Biochemist: A lone tryptophan sits in a loop at this site on a Vairimorpha reverse transcriptase, the target of a helical minibinder.

The target is: MATRCEKMLGHDYMRRHNEIVKCLHLLLCKKYNIEISGKRLRTHSVQQVVANKFIEIRVDITIKTYVKIKYNKPDIVIIDKKSKYILIVEIGVTSIDNLQQVETEKLRKYDLLANELKLIHGCKTRIIPYVLTWDGVEPN

The starting binder is: ESEDAFDELVAILEAIALFMNAVIKYKKNGGKPDDKKELEKPKKELKDLLKDVFDDDDDVDDSIDTIEELAERFAKR

A model of the two together, with the target as the first chain:
């Protein structure tokens, strides 16, 4: 966890990141018919674990593994309980010039976690680097 | 390639990103009325996907508005 001092220059990044997480969480709850506290972005409260009979959604919570893994706390995890399929969504914000680099880094970051879930639980795991841009580079 | 349980969700997530990026670019370029037509295709594609998922057309429209609002706040700083 980064300290407050280390994050001061990145405060707008974390705010944007967290609002994307909140928006996606709201839409996921609507898609899968999970009870929500509010239908609008401003009124929605993200719960770290929500679930119904078929789907579980985790936000910023450790995924338990057999082997200790450094990167085991993805932004959003969606678990299809019937098919044992896991979608990991890791959110990033960057410039258009850095988009591919950031996407590649997020895929690498969670490779070990995905492999562990496959081996131990028989879960298919997919990693989605969900990267948005500031549009800091304009084409002429 | 291979089918998976999340094909529809991934398509929705990708459509959200495309629409958000379009709105961000539009706002960063000054929000000119002539540029607003560049939002039409990504917005329609997202809306069509959400109609397949949500039971209520109001939920589809509310979700589009929510995503657009987020993108606009994103573009401001």
């Amino acid at each position: 966890m980064a300290t407050r001092c280390e994050k001061m220059l990145g405060h707008d990044y974390m705010r944007r990141h967290n609002e994307i997480v909140k928006c996606l969480h709201l839409l996921l709850c609507k898609k899968y018919n999970i009870e929500i506290s509010g239908k609008r972005l401003r009124t929605h409260s993200v719960q770290q674990v929500v679930a119904n009979k078929f789907i579980e959604i985790r936000v910023d919570i450790t995924i338990k593994t057999y082997v200790k893994i450094k990167y085991n706390k993805p932004d959003i995890v969606i678990i299809d309980k019937k098919s044992k399929y896991i979608l990991i969504v890791e959110i990033g914000v960057t410039s258009i010039d850095n988009l591919q680099q950031v996407e590649t880094e997020k895929l690498r970051k969670y490779d070990l976690l995905a492999n562990e879930l496959k081996l131990i639980h028989g879960c298919k795991t997919r990693i989605i680097p969900y990267v948005l841009t500031w549009d800091g580079v304009e084409p002429n | 390639e291979s089918e998976d349980a999340f094909d529809e969700l991934v398509a929705i997530l990708e459509a959200i990103a495309l629409f958000m990026n379009a709105v961000i670019k539009y706002k960063k370029n000054g929000g000119k009325p002539d540029d607003k037509k560049e939002l039409e295709k990504p917005k329609k594609e997202l809306k069509d996907l959400l109609k397949d998922v949500f039971d209520d057309d109001d939920d589809v429209d509310d979700s589009i508005d929510t995503i657009e609002e987020l993108a606009e706040r994103f573009a401001k700083r």

Structural biologist: Every structure, gain, loss and neutral result here is computed rather than measured. Each trial alters the best binder so far, the incumbent, and is compared with it.

Biochemist: What does valine 10 to isoleucine do in helix 1?

Structural biologist: Val10 rests against target Arg126 and Ile128. Predicted binding is essentially unchanged, so valine stays. Isoleucine also reaches target Leu87, to no evident benefit.

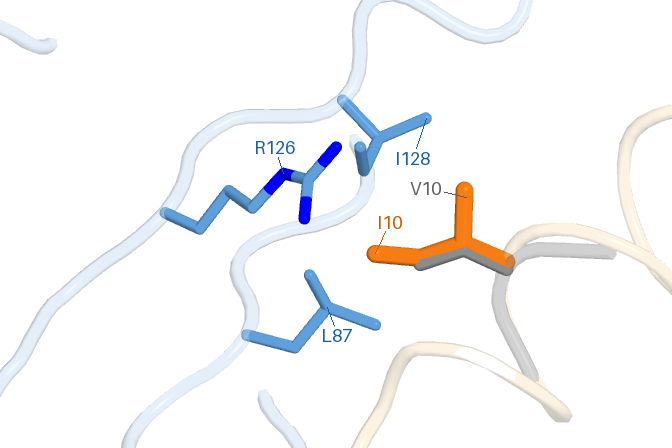
Valine 10 (gray) to isoleucine (orange), with target Leu87, Arg126 and Ile128 (blue). Dashes in these pictures mark polar contacts in a single prediction; the discussion ignores those that don't recur across predictions.

Biochemist: And threonine 66 to tryptophan, in helix 3?

Structural biologist: Thr66 touches target Leu41. The change is predicted to destabilize the complex greatly and is dropped. Tryptophan meets target Glu19, Lys22, Cys23, Leu41 and Arg42, but binder Phe74 loses target Ile20, suggesting that the bulky ring unseats the helix.

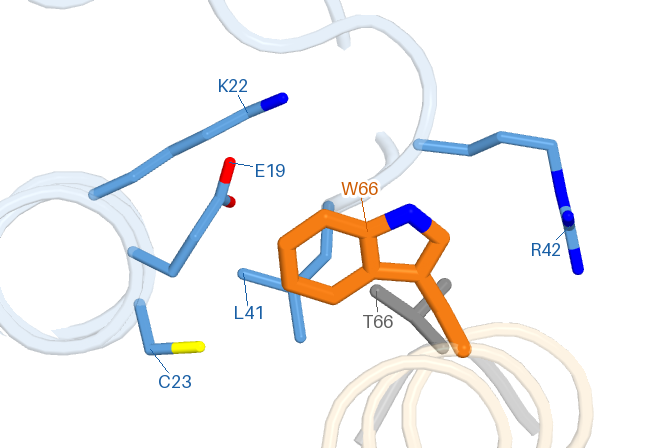
Threonine 66 to tryptophan, old binder overlaid on the new pose, near target Glu19, Cys23 and Leu41.

Biochemist: What about leucine 13 to tryptophan, glutamate 69 to tryptophan and leucine 70 to valine?

Structural biologist: Leu13 contacts target Leu24 and Tyr130, Glu69 grazes target Arg42, and Leu70 lies against target Glu19, Cys23 and Leu41. Predicted binding is sharply reduced, and the incumbent stands. Trp13 reaches more hydrophobic residues, Trp69 finds no steady partner, and Val70 keeps only target Glu19. Lost packing at 70 may be responsible, though no change is isolated.

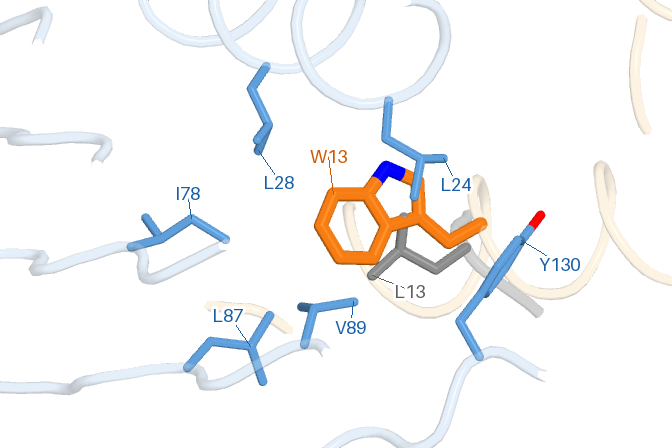
Leucine 13 to tryptophan, among target Leu24, Leu28, Val89 and Tyr130.

Biochemist: And threonine 66 to aspartate?

Structural biologist: This again replaces the threonine beside target Leu41. Predicted binding is greatly improved, giving a new incumbent. Asp66 forms a salt bridge with target Arg40 and a hydrogen bond to the target's Leu41 backbone. A compact carboxylate probably suits this basic spot better than a hydroxyl or a large ring.

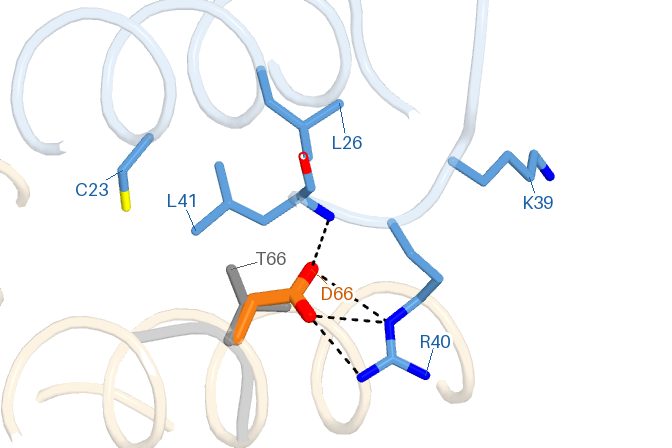
Threonine 66 to aspartate, beside target Lys39, Arg40 and Leu41.

Biochemist: How does glutamate 69 to alanine fare?

Structural biologist: Glu69 only brushes target Arg40 and Arg42. Predicted binding holds level, and glutamate stays. Alanine makes no lasting contact, so the position looks peripheral.

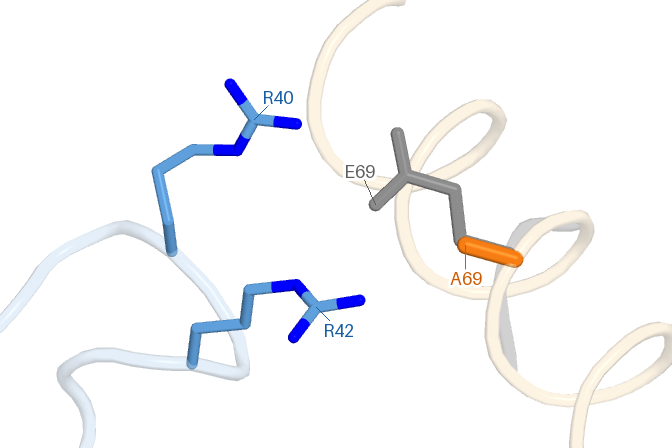
Glutamate 69 to alanine, near target Arg40 and Arg42.

Biochemist: What of glutamate 3 to valine, leucine 18 to valine and aspartate 65 to glutamate?

Structural biologist: Glu3 pairs with target Lys124, while Leu18 and Asp65 skim target Glu138 and Arg40, respectively. Predicted binding is about the same, so none is kept. Val3 loses its salt bridge, Val18 meets target Glu138, and Glu65 bridges to target Arg40, perhaps an even trade.

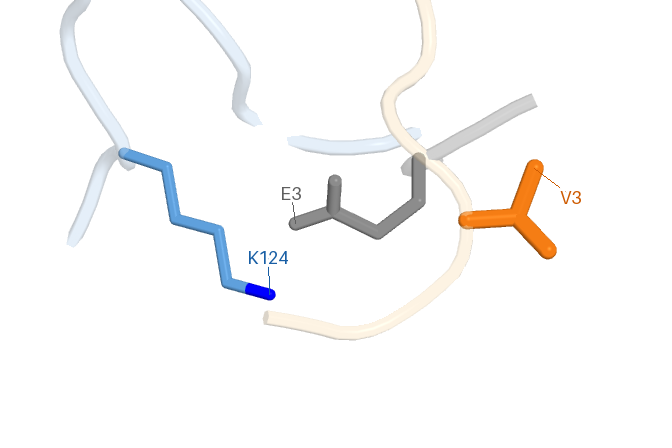
Glutamate 3 to valine, with target Lys124.

Biochemist: And phenylalanine 54 to methionine, in a binder loop?

Structural biologist: Phe54 leans on target Lys30 and Lys31. The change is predicted to be neutral and is set aside. Methionine keeps only target Lys30, suggesting that the ring is dispensable.

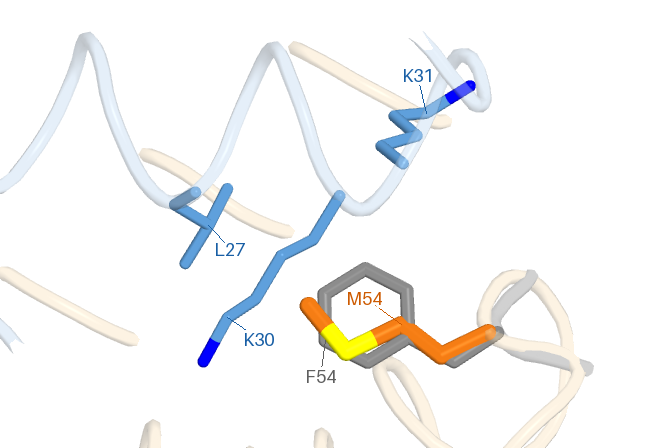
Phenylalanine 54 to methionine, by target Leu27, Lys30 and Lys31.

Biochemist: What about arginine 77 to asparagine?

Structural biologist: This terminal residue hardly reaches target Asp12 and Arg16. Predicted binding is unaffected, and the incumbent remains. Asparagine has no steady contact, but there is probably little to lose.

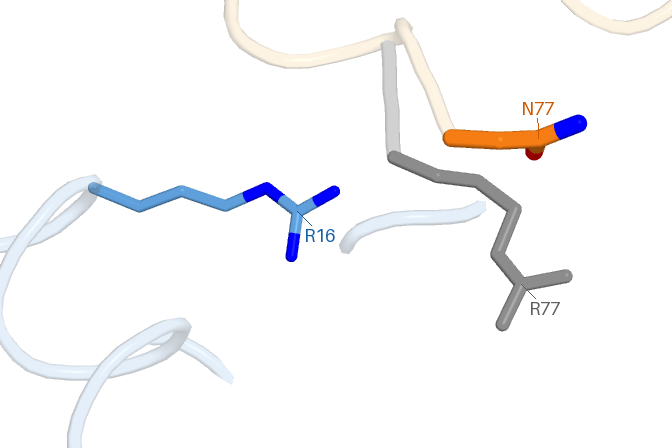
Arginine 77 to asparagine, near target Arg16.

Biochemist: Suppose arginine 77 to asparagine comes with phenylalanine 6 to glutamate and alanine 17 to arginine?

Structural biologist: In helix 1, Phe6 touches target Tyr85, Leu87 and Arg126, and Ala17 touches target Tyr130. The combination is predicted to stabilize the complex and becomes the incumbent. Glu6 forms salt bridges with target Lys124 and Arg126. Arg17 keeps a backbone hydrogen bond with target Tyr130, reaches target Leu132 and pairs with target Glu138. Asn77 stays marginal, so charge pairing at 6 or 17 is the likelier cause, though neither is isolated.

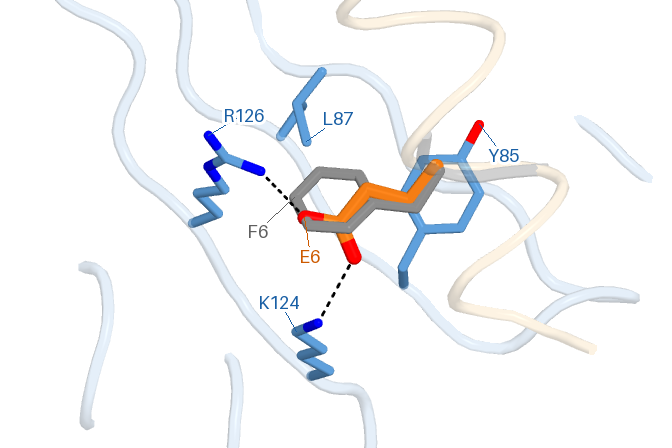
Phenylalanine 6 to glutamate, with target Tyr85, Leu87, Lys124 and Arg126.

Biochemist: How about serine 2 to asparagine, valine 10 to isoleucine and asparagine 21 to methionine?

Structural biologist: Ser2 touches target Ser83, Val10 meets target Leu87 and Arg126, and Asn21 hydrogen-bonds to target Glu138. Predicted binding barely moves, and none carries forward. Asn2 disengages, Ile10 adds target Ile128, and Met21 exchanges the hydrogen bond for contact with target Leu132 and Thr133. These effects may cancel.

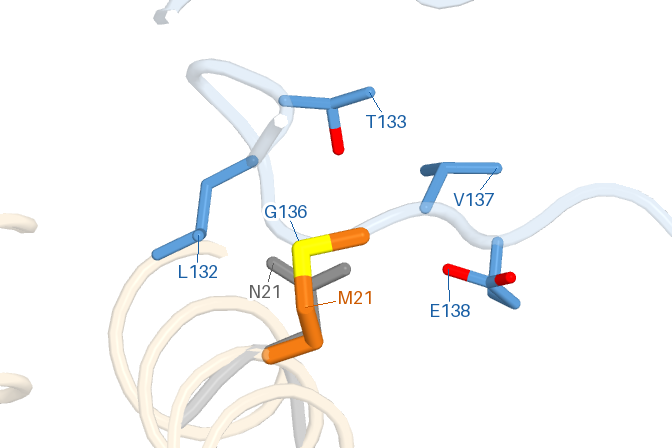
Asparagine 21 to methionine, beside target Leu132, Thr133 and Glu138.

Biochemist: And leucine 9 to glutamate?

Structural biologist: Leu9 nestles among target Leu28, Lys31, Ile78, Tyr85 and Leu87. With predicted binding unchanged, leucine stays. Glutamate pairs with target Lys31 and hydrogen-bonds to target Tyr32, plausibly repaying the lost hydrophobic contact.

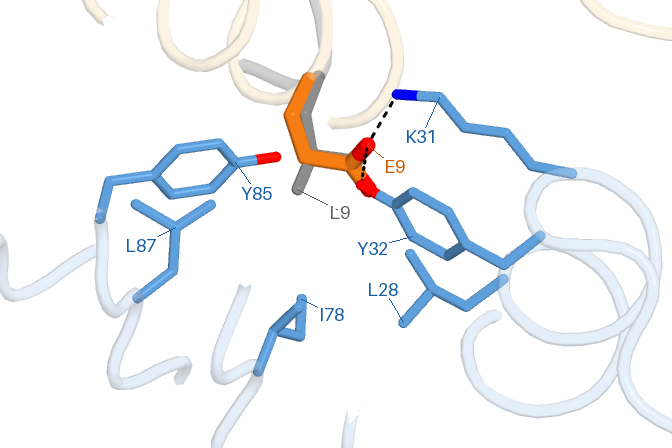
Leucine 9 to glutamate, among target Leu28, Lys31, Tyr32 and Leu87.

Biochemist: What follows from glutamate 6 to lysine, arginine 17 to tyrosine and isoleucine 67 to valine?

Structural biologist: Glu6 and Arg17 hold their salt bridges, while Ile67 grazes target Cys23 and Leu27. Predicted binding is reduced, so the set is discarded. Lys6 keeps only target Tyr85, Tyr17 gains target Val131 and Pro139 but loses target Glu138, and Val67 remains marginal. Broken charge pairs, with lysine now near a basic patch, are a likely cause.

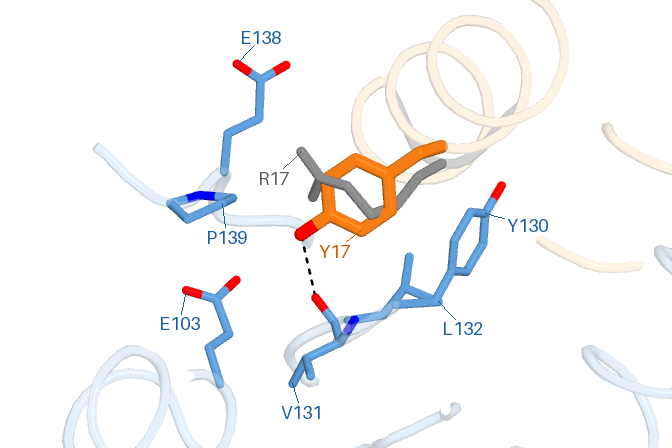
Arginine 17 to tyrosine, with target Tyr130, Val131, Glu138 and Pro139.

Biochemist: And glutamate 6 to methionine, isoleucine 16 to leucine and methionine 20 to phenylalanine?

Structural biologist: Glu6 pairs with target Lys124 and Arg126, Ile16 touches target Leu24 and Leu27, and Met20 touches target Cys23 and Leu132. Predicted binding is similar, and the incumbent holds. Leu16 and Phe20 keep only target Leu24 and Leu132, respectively. Met6 lies along both basic residues, while binder Glu3 and Asp7 take over the salt bridges, which may compensate.

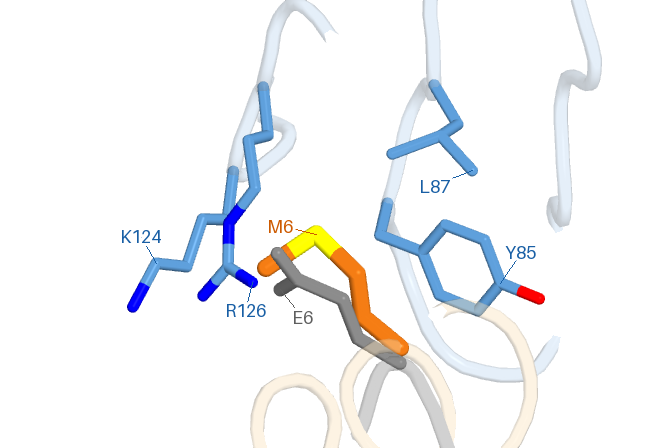
Glutamate 6 to methionine, against target Tyr85, Leu87, Lys124 and Arg126.

Biochemist: What about serine 2 to leucine, valine 10 to glutamate and leucine 70 to asparagine?

Structural biologist: Ser2 sits by target Ser83, Val10 by target Leu87 and Arg126, and Leu70 by target Glu19, Ile20, Cys23 and Leu41. Together the changes are predicted to destabilize the complex severely, and none survives. Leu2 gains packing around target Tyr85, and Glu10 pairs with target Arg126, but Asn70 has only a hydrogen bond to target Glu19. Losing Leu70 is again suspect, although binder Glu6 also loses target Lys124.

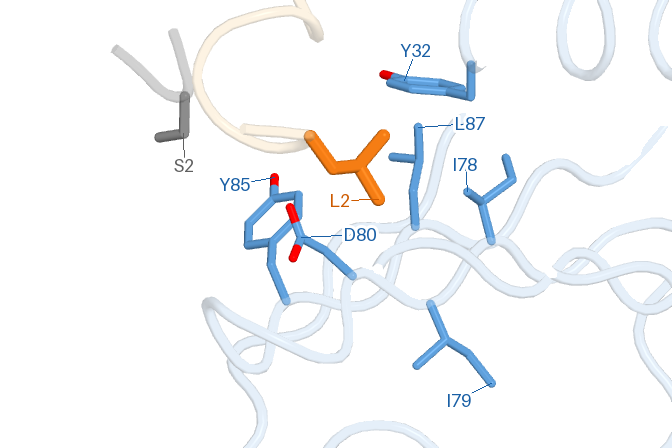
Serine 2 to leucine, old binder overlaid on the new pose, near target Tyr32, Asp80 and Tyr85.

Biochemist: How does lysine 28 to arginine do?

Structural biologist: Lys28, in helix 1, touches target Asp135. Predicted binding is unchanged, so lysine remains. Arginine offers the same charge and partner, making them apparently interchangeable.

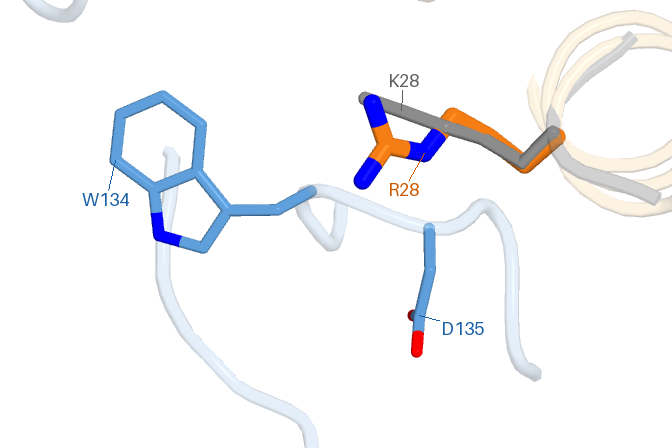
Lysine 28 to arginine, beside target Trp134 and Asp135.

Biochemist: And phenylalanine 74 to tyrosine?

Structural biologist: Phe74, in helix 3, sits among target Arg16, Ile20, Val93, Leu132, Thr133 and that lone tryptophan, Trp134. The predicted effect is neutral, and phenylalanine stays. Tyrosine keeps those neighbours and hydrogen-bonds to the target's Thr133 backbone, perhaps just covering the cost of taking its hydroxyl out of water.

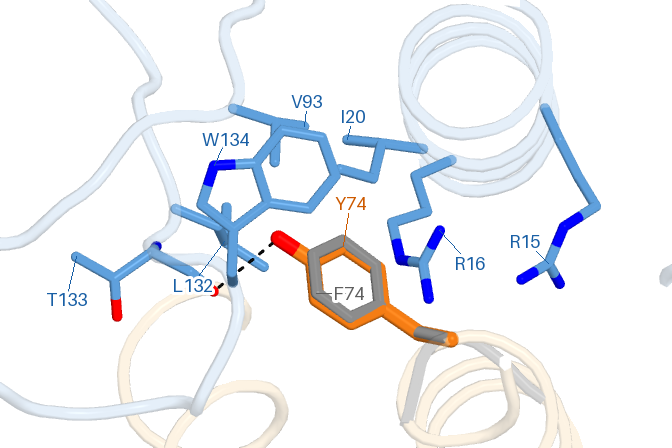
Phenylalanine 74 to tyrosine, among target Arg16, Ile20, Thr133 and Trp134.

Biochemist: Which design is best overall?

Structural biologist: The one carrying threonine 66 to aspartate, phenylalanine 6 to glutamate, alanine 17 to arginine and arginine 77 to asparagine. Its predicted binding is greatly improved over the start.

Its sequence is: ESEDAEDELVAILEAIRLFMNAVIKYKKNGGKPDDKKELEKPKKELKDLLKDVFDDDDDVDDSIDDIEELAERFAKN

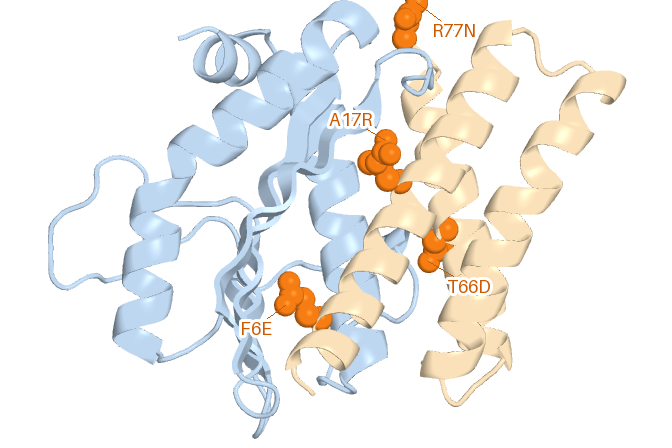
The final complex, target pale blue and binder pale orange, with side chains that differ from the start as orange spheres.

Biochemist: So what does this target want from a binder?

Structural biologist: The predictions favor hydrophobic packing flanked by complementary charges. The clearest preference is aspartate at binder position 66, facing target Arg40. Binder Glu6 and Arg17, facing target Lys124, Arg126 and Glu138, are supported only as part of a group, and methionine at 6 seems tolerable when nearby acids supply the salt bridges.

Binder Leu13, Leu70 and an aromatic ring at 74 provide central packing, while position 9 accepts leucine or glutamate. The predictions argue against tryptophan at 66 and, less certainly because the changes come in groups, against a smaller or polar residue at 70 or lysine at 6 with tyrosine at 17. Extra contacts alone often leave predicted binding where it is.